# Mutating a minibinder against a Blautia phosphohydrolase

Target, a Blautia phosphohydrolase or one domain of it: MSFRKGVVRVIEEAKKLAEKYLDEKTYQHSERVARYTEQNRMIPEHLRERCIALAWIHDVWEDSDCGTAEILALDETRRLVKYMNYITHGKNEESYEDYIISIKNAQTIYPEVWWVKLADMKDHLSQRDTLTERLKNKYSKALAILL

Starting minibinder, 86 residues: MDVLIILDLIEEEEREEGGLTEEELREISREMEPASRRDRRLYFRAVAEFDRRYGLRGRSFTREEMRALAREFRAFYREERARAAA

A model of the two together, with the target as the first chain:
Amino acid sequence: MSFRKGVVRVIEEAKKLAEKYLDEKTYQHSERVARYTEQNRMIPEHLRERCIALAWIHDVWEDSDCGTAEILALDETRRLVKYMNYITHGKNEESYEDYIISIKNAQTIYPEVWWVKLADMKDHLSQRDTLTERLKNKYSKALAILL
Amino acid sequence: MDVLIILDLIEEEEREEGGLTEEELREISREMEPASRRDRRLYFRAVAEFDRRYGLRGRSFTREEMRALAREFRAFYREERARAAA
């Protein structure tokens, strides 16, 4: 078999995976998070592609039955699977605050997760039609931990 | 330190320093990479319980201590998987 592929962008494959598994509302959230991530000039350039890819898929383990094998197929380095372990909140297994602290603690080895979580928080705080006072307090506390 | 961080640092050490074959490294990865949503929930529970049980946050560890914790977690998670499968 002849290997004949153009350069396969991990971002485009991540977007397809998000489209496959996420409902429309969550997909649109992921699209905004990816856009915020792409536009964030503070993200070191060598991390940007992986951050954008992660932004697209960051909710597929929380909000769908997307399996590990499909994420491994996106990224031969296996880094996206590692990021997914941190960015996915196991809601019944850990508090939201502990989840956020784990992302902050991982910043030294996986800054990509931290950058994408900041973009995620930006989107949540921007959704005024669903942002109750309780959620505002929750996300503001989370942002204080991250920064 | 969180157990996920310890696991990732030790995995990198194992790939770089040797002592394990490529086959052994693949087997460890396969065991620790949950395949299904149910297995992922079990994995996250194991991580959270291990972190709490050992009081890992706010502590630093030597490299040897991290290797021991990684081995202990892998054994803990294997046991949890076996229990869930029964």

In the starting model, the binder's first helix lay against target K82, Y86, N105 and I109, and a loop passed target T68 and R78. The third helix and the loop after it reached from target W61 and D65 to E93 and D98. All structures and outcomes described here were computed, not measured.

Each candidate was built from, and compared with, the best design up to that point, called the reference. Residues cited with numbers up to 57 belong to the binder, and those from 61 onward to the target.

## I to E at position 5, E to Q at 11, F to T at 44, R to K at 57

This candidate underperformed the starting design by a wide margin in silico and yielded no reliable pose. I5 had rested against target Y86, A106 and I109, plausibly poor surroundings for a charge. E11, F44 and R57 had also touched the target, so no single mutation could be blamed.

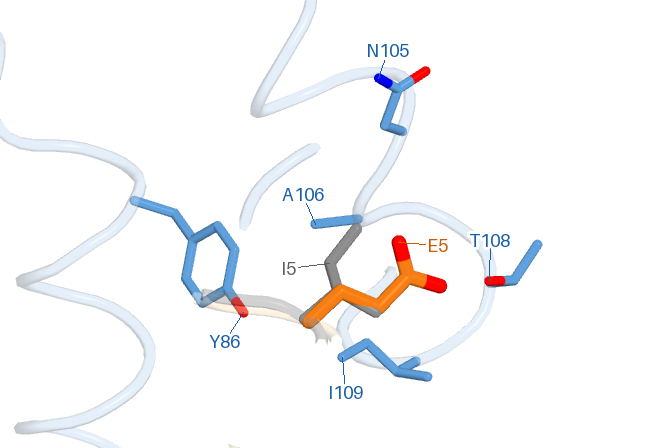
I to E at position 5 overlaid on the earlier pose, with the old side chain gray, the new orange, and target residues including Y86 and I109 blue. These views use one predicted model apiece and draw its polar contacts as dashes; some don't hold up in repeat predictions, and the text doesn't count them.

## L to I at position 4, E to D at 11

In silico, the pair heavily underperformed the reference. L4 had lain against target N85 and Y86, while E11 paired with K82. Branching nearer the backbone and a shorter acid may have disturbed these contacts, but there was no trustworthy pose to inspect.

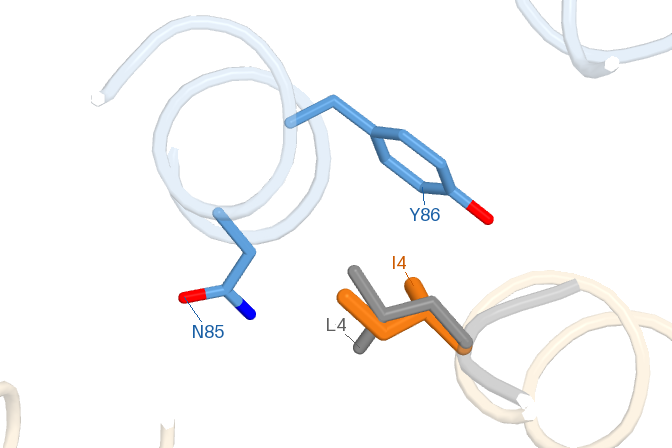
L to I at position 4, beside target N85 and Y86.

## I to L at position 5, R to P at 37

Together these mutations outperformed the reference in silico and were carried forward. L5 kept the backbone hydrogen bond to target Y86 and packing against N105 and I109, though not against Y86 or A106. P37 simply leaned on target D65, giving up arginine's salt bridge there and its hydrogen bond to the E62 backbone. Proline often suits the start of a helix, which may have compensated, but neither mutation was tested alone.

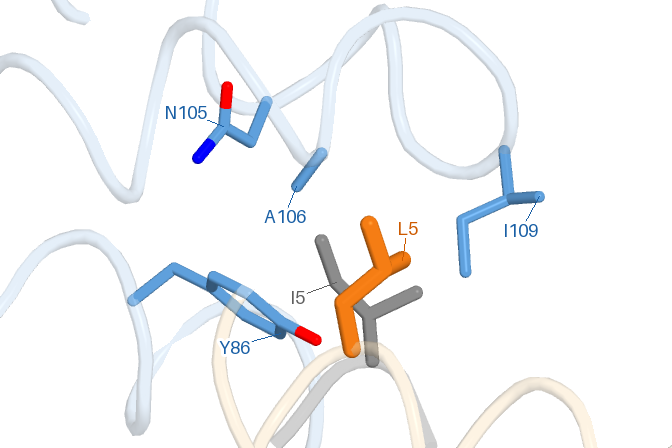
I to L at position 5, among target Y86, N105, A106 and I109.

## V to L at position 3, P to R at 37

The candidate underperformed in silico. Neither residue at position 3 held a steady target contact. R37 recovered its bonds to target E62 and D65, while binder R45 lost its salt bridge to E93. The contacts did not reveal which mutation was responsible.

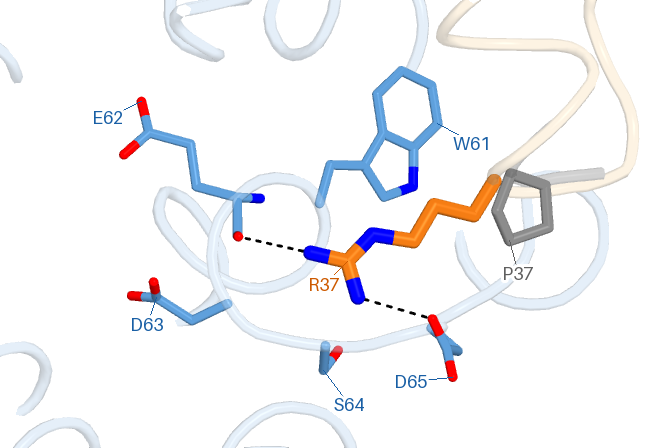
P to R at position 37, near target E62 and D65.

## M to H at position 1, A to Q at 35, P to R at 37, R to L at 40

This set underperformed severely in silico, and the binder could not be placed with confidence. M1 and A35 had only grazed the target, and P37 had touched D65. R40 had packed against target W61 and hydrogen-bonded to the C66 backbone. A leucine side chain cannot make that bond, one possible cost.

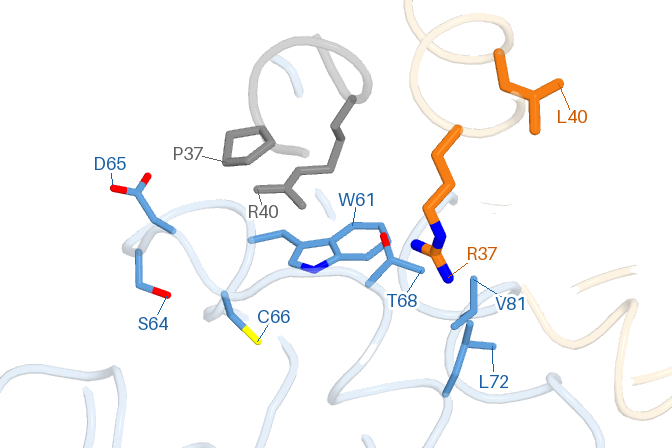
R to L at position 40 and P to R at 37, overlaid on the earlier pose near target W61, D65 and C66.

## M to H at position 1, D to Y at 2, R to N at 40, Y to H at 43

The reference far outperformed this candidate in silico. H1 gained hydrogen bonds to target N85, E94 and S102, Y2 traded a bond to S102 for packing against I101, and position 43 still only brushed N85. The shorter N40 touched target W61 but lost the C66 bond, and binder L4 stopped packing against Y86. These losses may have outweighed the new bonds at the terminus.

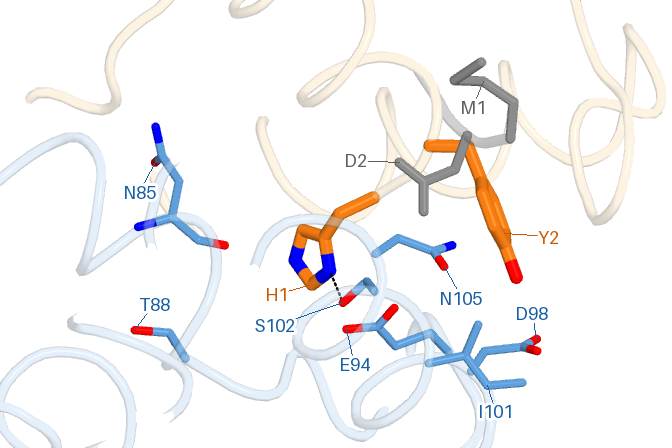
M to H at position 1 and D to Y at 2, near target E94, I101 and S102, with the old binder overlaid on the new pose.

## E to R at position 33, R to Y at 41

These mutations underperformed sharply in silico. R33 gave up the salt bridge to target R78 and bonded to N85 instead. Y41 packed against target E93, which R41 had scarcely reached, but binder R45 lost its salt bridge there. Reversing a charge near R78 was a plausible liability.

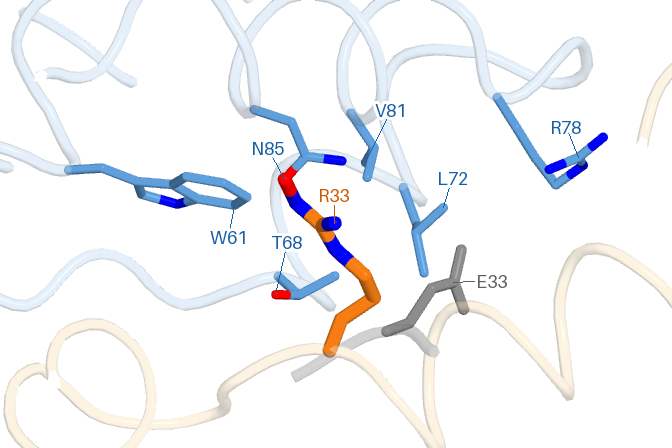
E to R at position 33, with target R78, V81 and N85.

## E to L at position 33, F to R at 44

The result was roughly a tie in silico, so the reference stayed. L33 exchanged the salt bridge to target R78 for packing against V81. Where F44 had packed against target N85, T88 and E93, R44 bonded to the N85 and T88 backbones and paired with E94. Gains and losses may have cancelled.

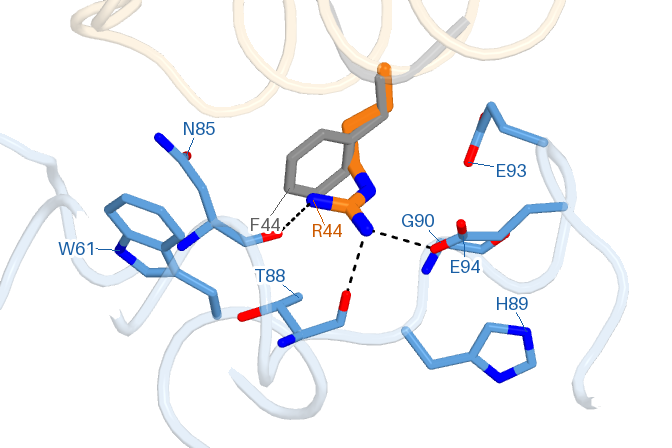
F to R at position 44, with target N85, T88, E93 and E94.

## L to Y at position 25, R to E at 26

This candidate outperformed the reference in silico and replaced it. Both mutations lay in the second helix. Y25 packed against target R78, whereas L25 had lacked a steady contact, and E26 turned a meeting of like charges into a salt bridge with R78. Binder S29 also settled against it. Matching both the arginine's charge and its broad surface probably helped, although the contributions were not separated.

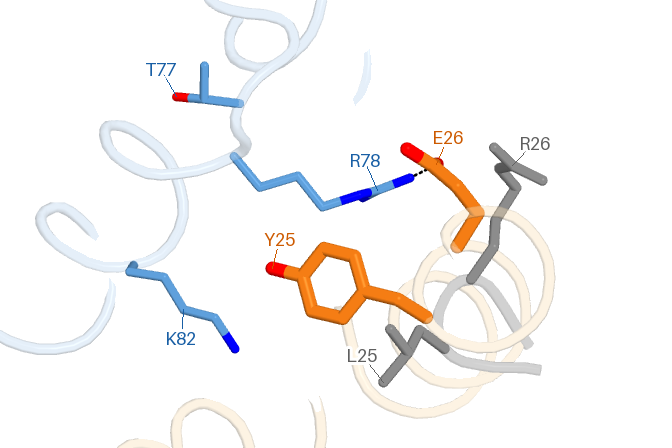
R to E at position 26 and L to Y at 25, beside target T77, R78 and K82.

## L to I at position 5, R to F at 40, F to Q at 44, R to K at 57

In silico, this combination greatly underperformed. I5, F40 and K57 lost backbone-mediated hydrogen bonds with target Y86, C66 and D98, respectively, and K57 also lost the salt bridge to E94. F40 packed against target W61, N85 and T88, while Q44 left the latter two for E93 and E94. The new contacts apparently did not repay the losses.

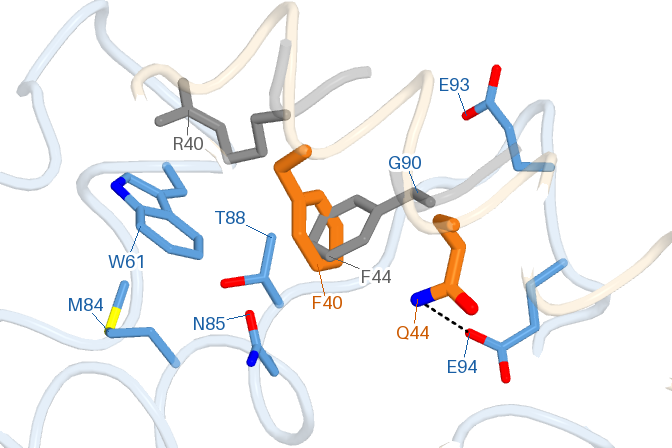
F to Q at position 44 and R to F at 40, near target W61, T88 and E94.

## L to V at position 4, S to N at 36, Y to R at 43, Y to H at 54

The candidate outperformed in silico, and all four mutations entered the reference. The smaller V4 kept its packing and backbone bond with target Y86 but released N85. R43 hydrogen-bonded to N85, which Y43 had only skimmed, and binder F44 gained packing against H89 and G90. Positions 36 and 54 had no steady contact before or after. A better fit around N85 was a reasonable, unproven explanation.

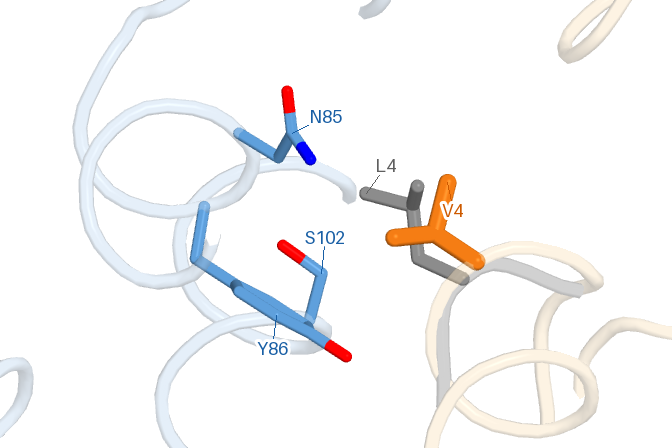
L to V at position 4, with target N85, Y86 and S102.

## L to I at position 9, P to R at 37

This pair performed on a par with the reference in silico and was not kept. I9 touched target I109 as L9 had. R37 again bonded to target E62 and D65, while binder R57 lost its pairing with E94. Extra polar contacts at position 37 thus brought no evident net benefit.

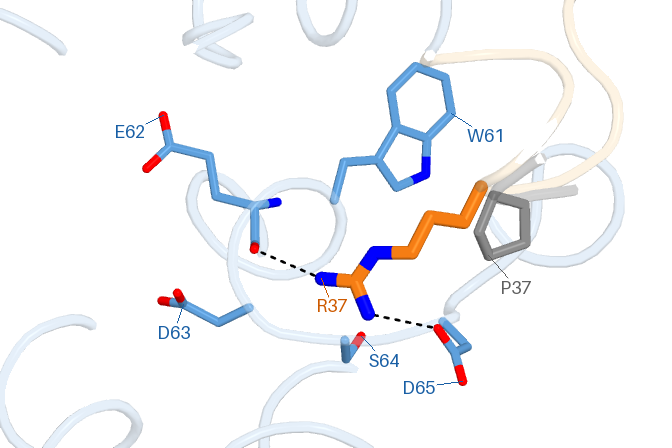
P to R at position 37, alongside target E62, S64 and D65.

## V to L at position 4, F to R at 44

Here the candidate underperformed in silico. L4 preserved valine's contacts with target Y86. R44 bonded to target T88 and E94 but lost the packing against H89, and binder E33 lost its salt bridge to R78. Since R44 had earlier been part of a tie, the cost may have come from L4 or the changed surroundings.

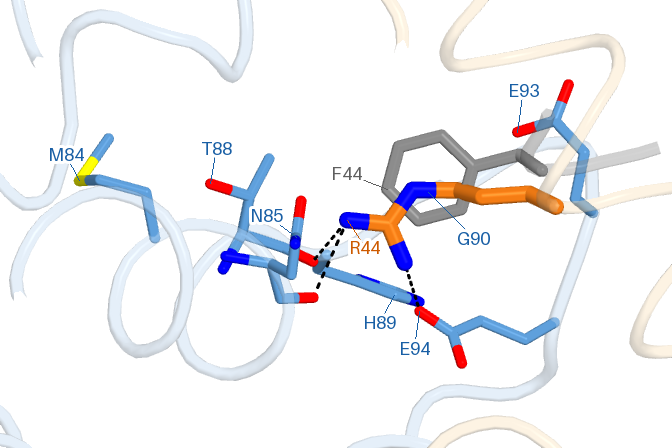
F to R at position 44, near target T88, H89 and E94.

## V to L at position 4, D to A at 8, Y to V at 25, S to T at 29

The set underperformed by a large margin in silico. L4 still held target Y86, but A8 lost aspartate's salt bridge to K82 and hydrogen bond to Y86, retaining only Y110. V25 and T29 hardly reached target R78, and binder E33 no longer paired with it. Loosening contacts with both basic residues likely contributed.

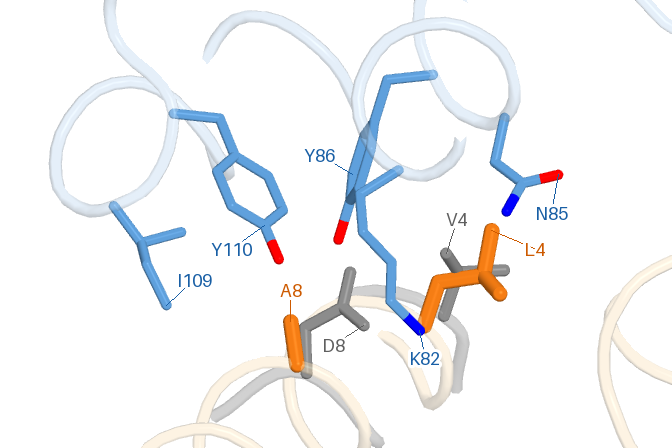
D to A at position 8 and V to L at 4, with target K82, Y86 and Y110.

## V to L at position 4, E to L at 33

Compared with the reference, this pair strongly underperformed in silico. L4 regained packing against target N85. L33 touched target T68 and V81 but could not form a salt bridge with R78, which also lost contact with binder S29. L33 had been tolerated alongside R44, so the acid's value seemed to depend on context, and L4 may have shared the cost.

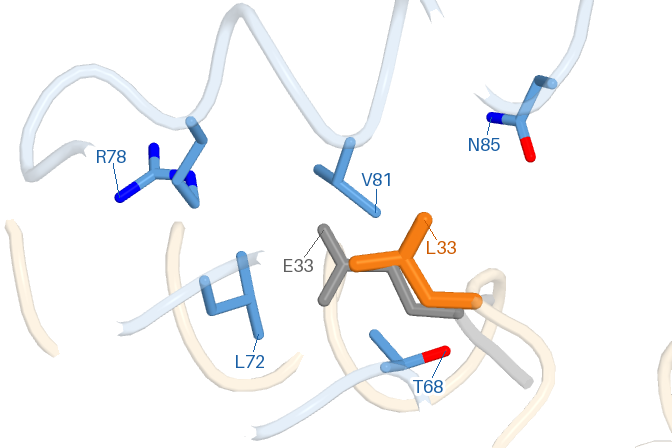
E to L at position 33, near target T68, R78 and V81.

## F to L at position 44, R to K at 45

The reference outperformed this candidate by far in silico. K45 touched target E93 much as R45 had. L44 kept only E93, losing T88, H89 and G90, and binder R43 lost its bond to N85. Leucine was probably too small to cover the stretch spanned by the ring.

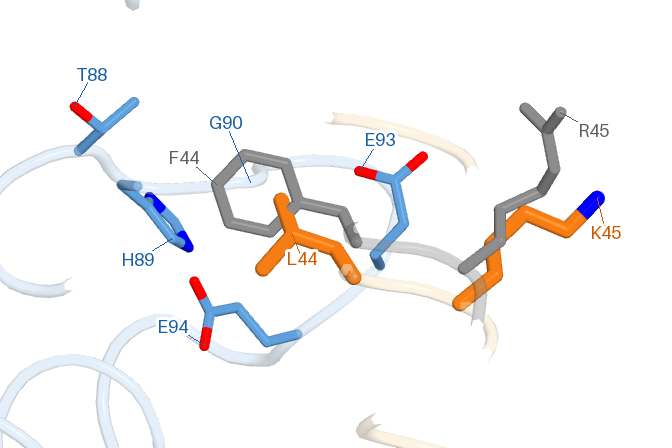
F to L at position 44 and R to K at 45, with target T88, H89, G90 and E93.

## The final design and what the target wants

The best design, which far outperformed the start in silico, carried the new residues V4, L5, Y25, E26, N36, P37, R43 and H54.

Final sequence: MDVVLILDLIEEEEREEGGLTEEEYEEISREMEPANPRDRRLRFRAVAEFDRRHGLRGRSFTREEMRALAREFRAFYREERARAAA

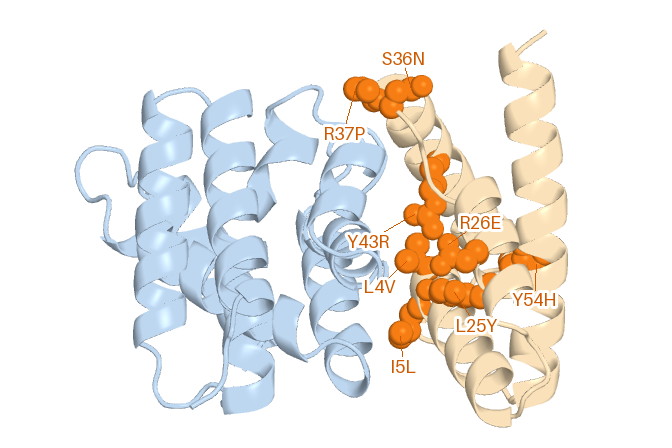
The final complex, with the target pale blue, the binder pale orange, and side chains differing from the start as orange spheres.

In the binder's first helix, the predictions favored aliphatic side chains: valine at 4 against target Y86, and leucine at 5 against A106 and I109. Acids at 8 and 11 complemented target K82. Around target R78, they favored an aromatic residue at 25 and acids at 26 and 33.

In the third helix, the favored design had proline at 37, arginine at 40 for target W61 and the C66 backbone, arginine at 43 for N85, and phenylalanine at 44 across T88 to G90. Binder R57 met the target acids E94 and D98.

The predictions argued against combinations that put a charge at 5, a base at 33 or leucine back at 4, removed D8 or R40, or shrank the side chain at 44. Because mutations always came in groups, these preferences remained inferences, and added hydrogen bonds did not reliably improve predicted binding.